# Minibinder mutations against a Bacteroidales DUF4248 domain-containing protein

The target was a DUF4248 domain-containing protein from Bacteroidales.

Target sequence: MKLKATYTRRILAMMYFPDCEPANAVRRLTSEIKRCVELYELLTAKGRNFDRKQILTIREVKLIEEFLGEPACSIEDVL

Starting binder sequence: SEKEFREDLEDAVEALEDLVEDFPEATPEEYRAAAEEIIAVFEENNKSPEHQERARARILEVLEKLLRKKANQ

This is the structural model for those sequences.
């Protein structure tokens, strides 16, 4: 049985923007998250610096999906 | 910085805990491989050799505690 990879901001960004070069995808996802003020506040509770937050918990991934909608592809498509 | 180390480490530990919870049927070898992936992400994000050494030790320690807890269930 194969474990799913650890969700990172880079992996999630490539799932949302699979046609973008990865660095551009990360910038776009980060911009979309910051534009959604309620989502950003939830992700940065406790003063967490989101710009350094590379590893995302499953709860955080689900939260992002709730606000931004489903990604364009699955994690298996990016790996 | 030490604040950055703690933040990055907390994220890594939470991700590891989620993996063990979400994939309870995985083998110890699969969990160790996943922990190495988490460590690699930490090391890409934090280039301090001291922080990398501390994070690796802590992440593997957490993994072994989780595996022992799982074995006792």
């Amino acid at each position: 049985m194969k474990l799913k990879a650890t969700y990172t901001r880079r992996i999630l960004a490539m799932m949302y923007f699979p046609d973008c070069e990865p660095a551009n995808a990360v910038r776009r996802l980060t911009s979309e998250i910051k534009r959604c003020v309620e989502l950003y506040e939830l992700l940065t509770a406790k003063g967490r610096n989101f710009d350094r937050k590379q590893i995302l918990t499953i709860r955080e991934v689900k939260l992002i999906e709730e606000f931004l909608g489903e990604p364009a592809c699955s994690i298996e498509d990016v790996l | 910085s030490e604040k950055e180390f703690r933040e990055d480490l907390e994220d890594a530990v939470e991700a590891l805990e989620d993996l063990v919870e979400d994939f309870p049927e995985a083998t110890p070898e699969e969990y160790r491989a996943a922990a190495e992936e988490i460590i690699a992400v930490f090391e890409e994000n934090n280039k301090s050799p001291e922080h990398q050494e501390r994070a690796r030790a802590r992440i593997l320690e957490v993994l072994e505690k989780l595996l022992r807890k799982k074995a006792n269930q």

All structures and binding outcomes described here were computed, not measured.

1. D8M left predicted binding about level with the starting design, which remained the incumbent. On the binder's first helix, Asp8 had formed salt bridges with target Arg48 and Arg52, whereas methionine lay against target Ile55. Binder Asp11 also lost its bridge to target Arg48, while binder Glu14 gained one to target Lys53. The new contacts may have roughly offset those given up.

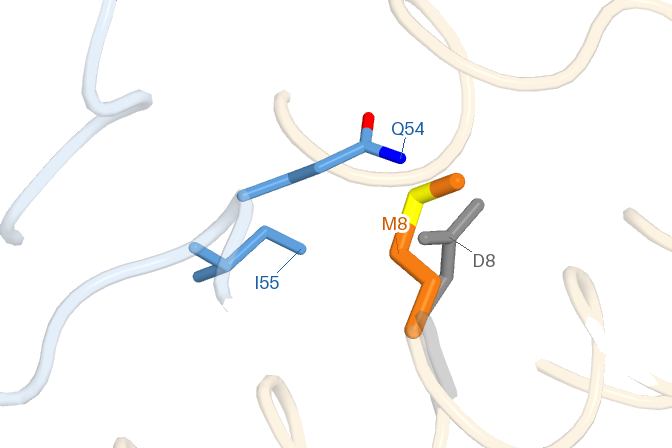
D8M beside target Gln54 and Ile55, with the old side chain in gray, the new one in orange and target residues in blue. The close-ups each come from a single predicted structure, whose polar contacts are dashed; the description keeps to bonds found in a majority of the models.

2. A15Q caused a large predicted loss. Ala15, on the first helix, had only grazed target Thr6 and Ile55, and the candidate could not be placed reliably on the target. A long polar side chain probably did not fit the space that held a methyl group.

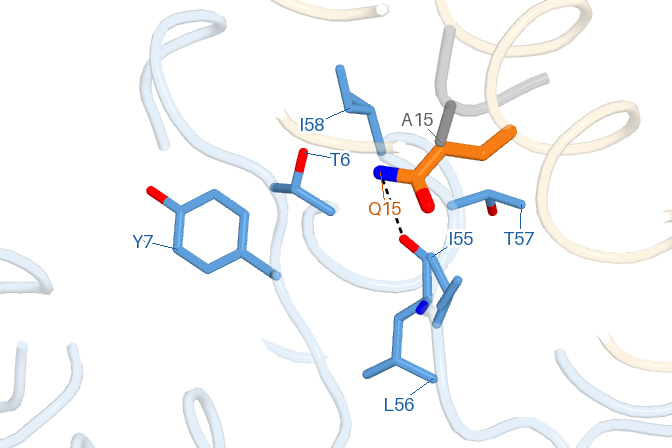
A15Q with target Thr6, Tyr7 and the stretch from Ile55 to Ile58.

3. With D8Y, predicted binding was essentially unchanged, and the incumbent stayed. Tyrosine rested on target Gln54 in place of the aspartate's salt bridges to Arg48 and Arg52, while binder Glu7 and Glu14 picked up bridges to target Arg52 and Lys53, respectively. As with methionine, the charge at position 8 seemed replaceable when other contacts compensated.

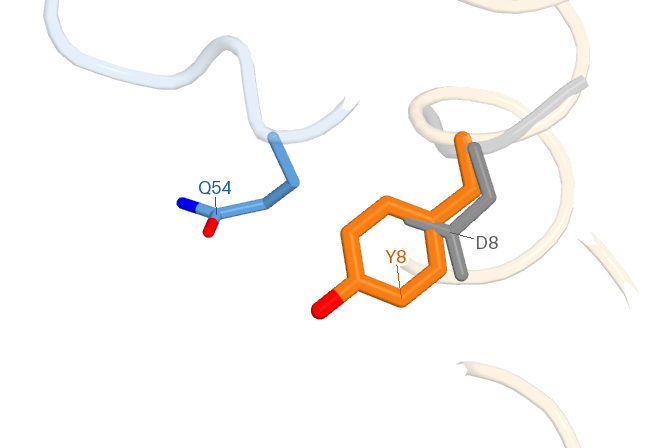
D8Y shown with target Gln54.

4. N45H, on the second helix, brought neither a predicted gain nor a loss and was not kept. Histidine preserved the asparagine's packing against target Gln54 but not its hydrogen bonds to target Arg52. The binder shifted, exchanging some salt bridges and bringing its Ala15 against target Thr57, so those hydrogen bonds appeared dispensable.

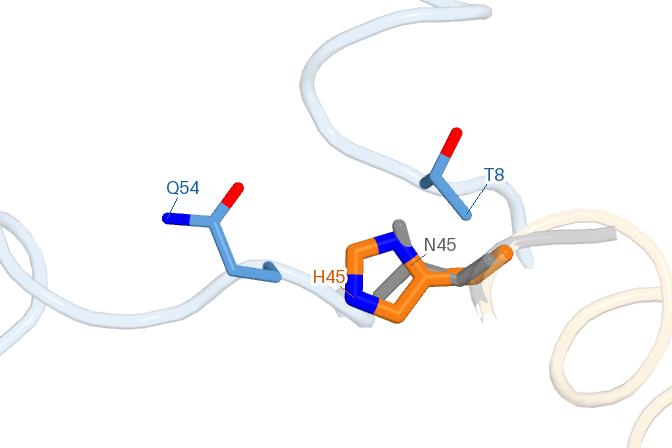
N45H near target Thr8 and Gln54.

5. A predicted loss followed from E7T. Glu7, on the first helix, had both packed against target Arg48 and paired with its charge. Threonine is short and neutral and presumably could not fill that role, although the candidate yielded no dependable model of the complex to confirm this.

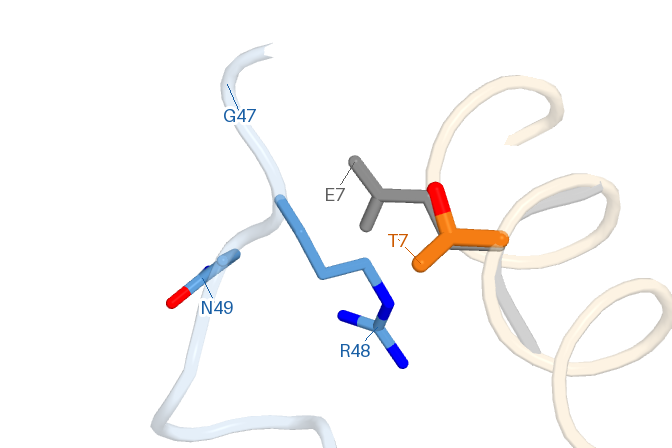
E7T alongside target Gly47, Arg48 and Asn49.

6. Y31E came out as a predicted loss. Tyr31, on the second helix, had made only marginal contact with target Leu3, and the candidate's placement was uncertain. So faint a contact did not explain the result, though exchanging an aromatic ring for a charge might have disturbed the binder's own packing.

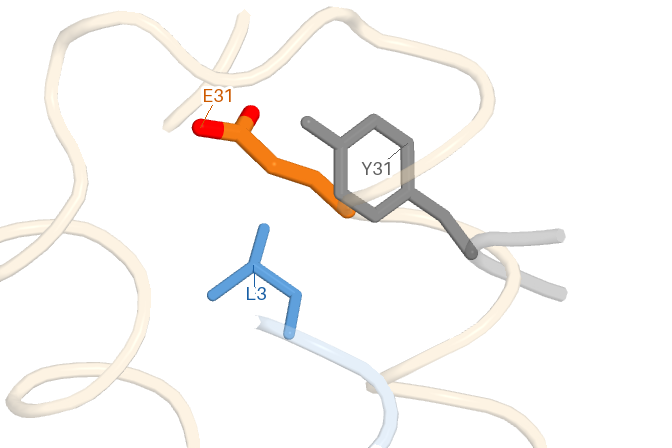
Y31E shown with target Leu3.

7. The A26L candidate showed a predicted loss against the incumbent. Ala26, in the loop between the first two helices, had sat against target Leu3; with leucine, no trustworthy binding arrangement emerged. This nonpolar contact apparently had little room for extra bulk.

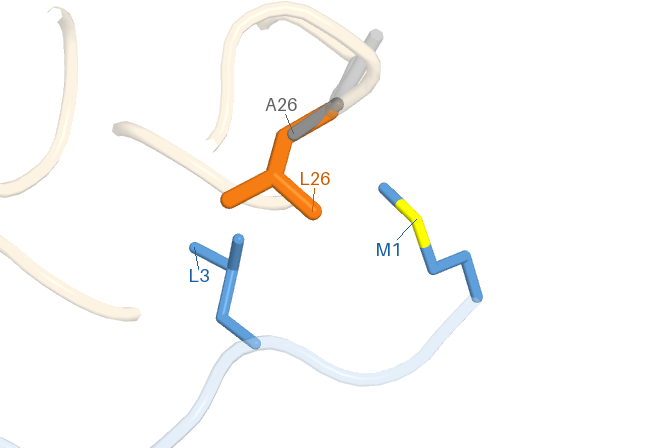
A26L near target Met1 and Leu3.

8. L19Q made no appreciable difference to predicted binding and was not carried forward. Leu19, on the first helix, had lacked a consistent target contact, whereas glutamine hydrogen-bonded to the backbone of target Ala5. Changes elsewhere may have cancelled any benefit: new salt bridges formed, but binder Asp11 lost its bridge to target Lys53, and binder Glu14 approached the similarly charged target Glu60.

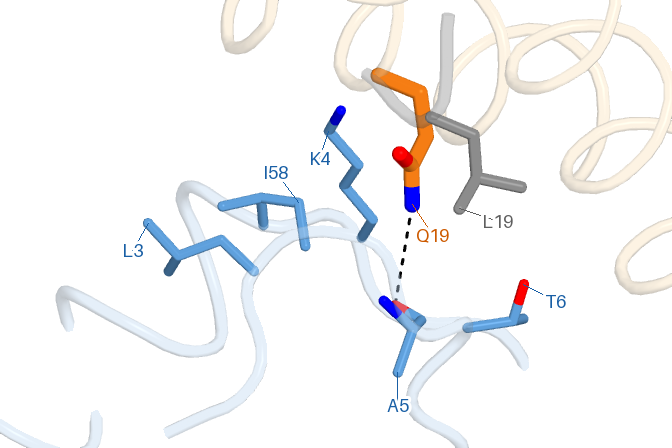
L19Q with target Leu3, Lys4, Ala5, Thr6 and Ile58.

9. For A12L, the result was a predicted loss. Ala12, on the first helix, had just brushed target Ile55, and the leucine version could not be positioned with confidence. As at position 15, a small side chain may have been what let the helix approach the target.

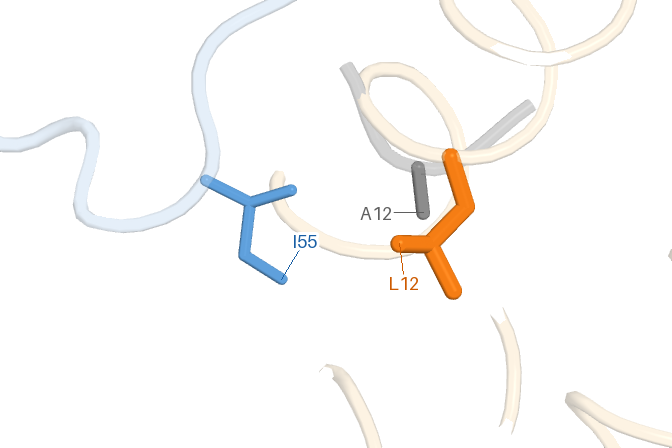
A12L beside target Ile55.

10. D11G led to a predicted loss. Asp11, on the first helix, had formed salt bridges with target Arg48 and Lys53, and no reliable complex was obtained without it. Glycine offers no charge to either partner, which was a likely cause, and it also tends to loosen helices.

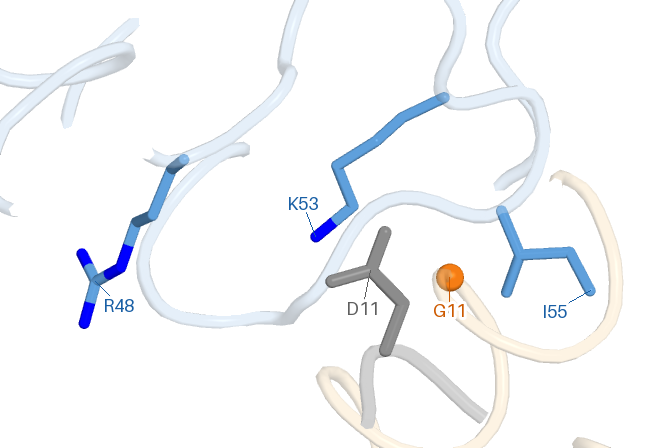
D11G with target Arg48, Lys53 and Ile55.

11. A26M produced a predicted loss. The loop alanine had packed against target Leu3, but the methionine candidate had no well-defined position on the target. That a flexible side chain fared worse than alanine, as branched leucine had, suggested a limit on size.

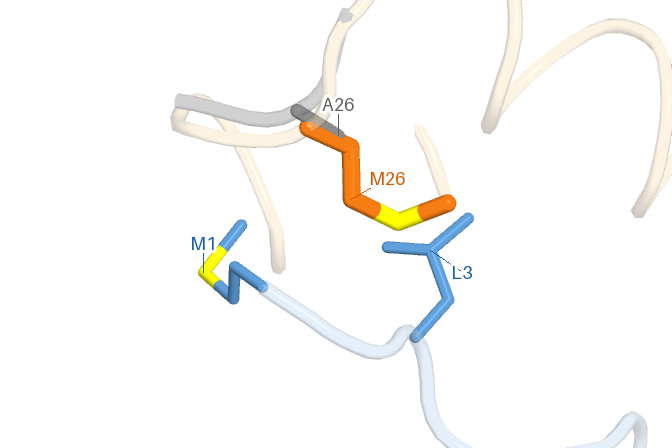
A26M near target Met1 and Leu3.

12. The mutation D11E gave a predicted loss. Glutamate retained the charge that Asp11 had presented to target Arg48 and Lys53, yet the model of the complex was unreliable. Together with D11G, this implied that the site depended on aspartate's particular reach as well as its charge.

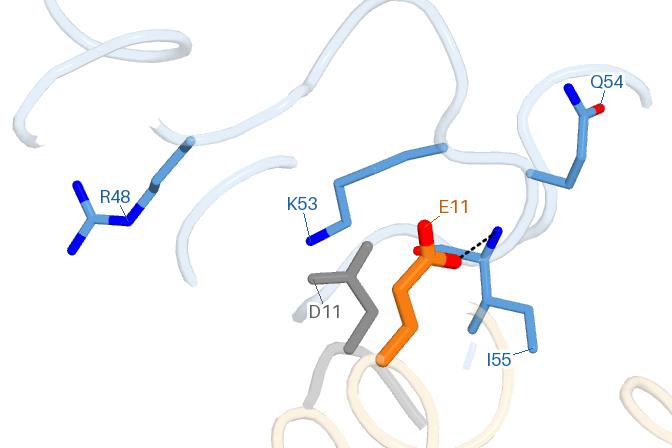
D11E with target Arg48, Lys53, Gln54 and Ile55.

13. E37R delivered a large predicted gain, and this candidate replaced the starting design as the incumbent. Glu37, on the second helix, had scarcely reached target Ala5 and Thr6. Arginine hydrogen-bonded to the backbone of target Leu3 and Lys4 and lay along Lys4. Unlike glutamate, it can donate hydrogen bonds to backbone carbonyls, which probably suited this loop. Elsewhere, binder Glu7 gained a salt bridge to target Arg52, binder Asp18 bonded to the backbone of target Arg59, and binder Leu19 met target Leu3. Binder Asn45 lost its bond to the backbone of target Arg52.

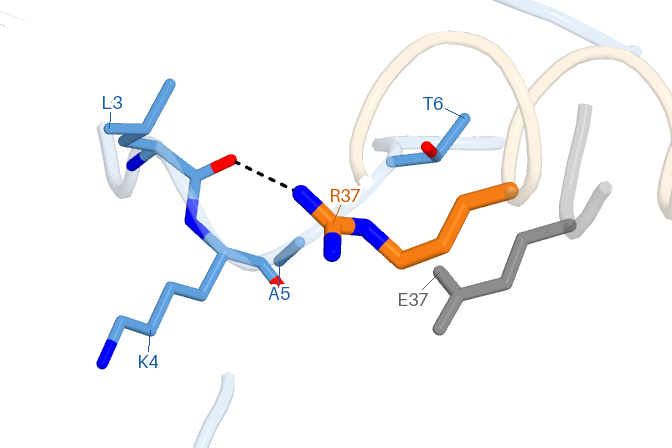
E37R alongside target Leu3, Lys4, Ala5 and Thr6.

14. Added to the new incumbent, A34L resulted in a predicted loss. Ala34, on the second helix, had lightly touched target Leu3 and Thr6, while leucine pressed against target Lys4 and Ala5. Binder Glu14 gained contacts, but salt bridges from binder Glu4 to target Arg52, and from binder Glu7 and Asp8 to target Arg48, disappeared. The added bulk may have nudged the first helix away from those partners.

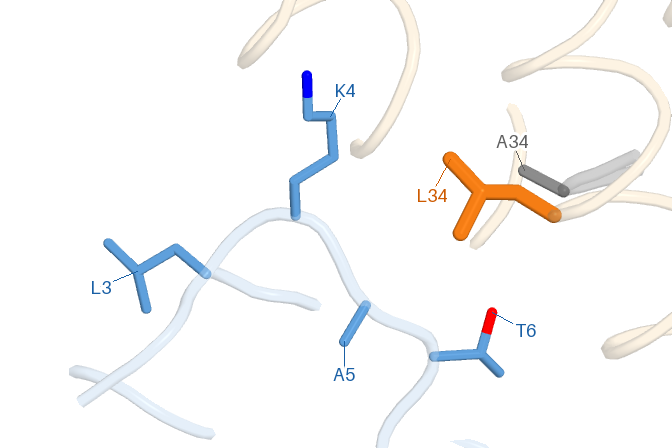
A34L with target Leu3, Lys4, Ala5 and Thr6.

15. R37H roughly matched the incumbent in predicted binding, so Arg37 was retained. Where arginine had engaged target Leu3 and Lys4, histidine packed against target Ala5 and Thr6 and hydrogen-bonded to the Thr6 backbone. Since histidine is usually neutral, the advantage over glutamate seemed to lie in bonding and packing along this loop, without requiring a positive charge.

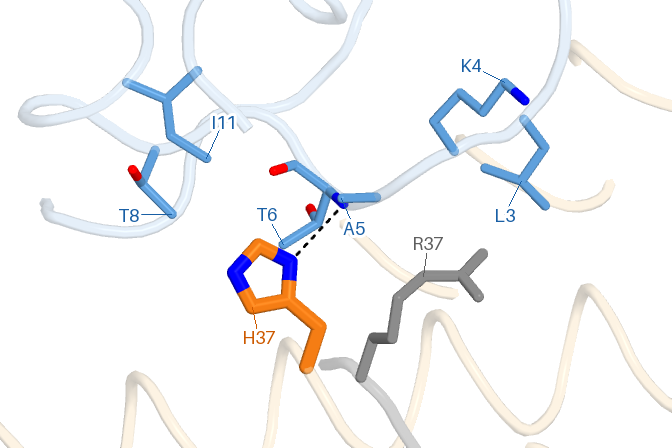
R37H with target Leu3 through Thr6, Thr8 and Ile11.

16. E14W registered a predicted loss. Glu14, on the first helix, had been in glancing contact with target Lys46, Lys53 and Thr57. Tryptophan only skimmed Thr57, although binder Glu21 gained a salt bridge to target Arg59. The contacts offered no clear explanation, but the ring found little to pack against and removed an acid near the target's lysines.

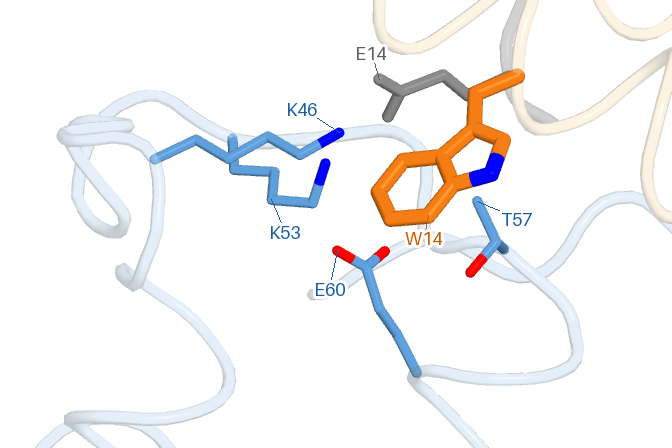
E14W near target Lys46, Lys53, Thr57 and Glu60.

17. D22Q yielded a predicted gain and was kept. Asp22, at the end of the first helix, had packed against target Ile58 and formed a salt bridge with target Lys62. Glutamine maintained the packing and hydrogen-bonded to Lys62 instead. A longer, neutral side chain may have sat more comfortably beside the nonpolar isoleucine while still reaching the lysine.

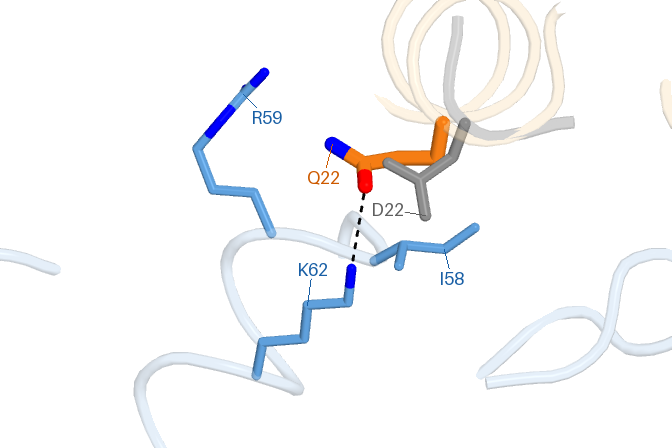
D22Q beside target Ile58, Arg59 and Lys62.

The best design overall carried E37R and D22Q. It showed a large predicted gain over the starting design, and its interface was modelled with confidence.

Final binder sequence: SEKEFREDLEDAVEALEDLVEQFPEATPEEYRAAAERIIAVFEENNKSPEHQERARARILEVLEKLLRKKANQ

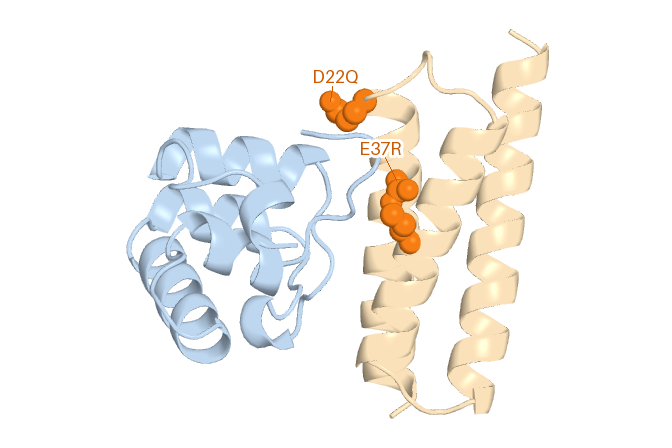
The final complex, with the target in pale blue, the binder in pale orange and the side chains changed by E37R and D22Q as orange spheres.

The predictions favored a binder that engaged the backbone of the target's N-terminal loop. Position 37 gave the largest improvement, with arginine or histidine both packing and hydrogen-bonding there. At position 22, neutral glutamine was preferred to aspartate beside target Ile58 and Lys62. In the final model, binder Leu19, Phe23, Ala26 and Glu30 gathered around target Leu3, and binder Asp18 bonded to the backbone of target Ile58 and Arg59. Binder Val41 lay against target Thr8 and Ile55, and binder Asn45 against target Gln54. Positions 18, 23, 30 and 41 were never varied, so their importance was inferred from contacts alone.

The predictions also favored acidic side chains facing target Arg48, Arg52 and Lys53, supplied by binder Glu4, Glu7, Asp8 and Asp11. Position 11 preferred aspartate even to glutamate, and position 7 preferred glutamate to threonine, whereas positions 8, 19 and 45 tolerated the replacements tried. The changes to avoid, judging by predicted binding, were replacing binder Glu7 or Asp11, putting glutamate at 31 or tryptophan at 14, and enlarging the binder's alanines at 12, 26, 34 and especially 15.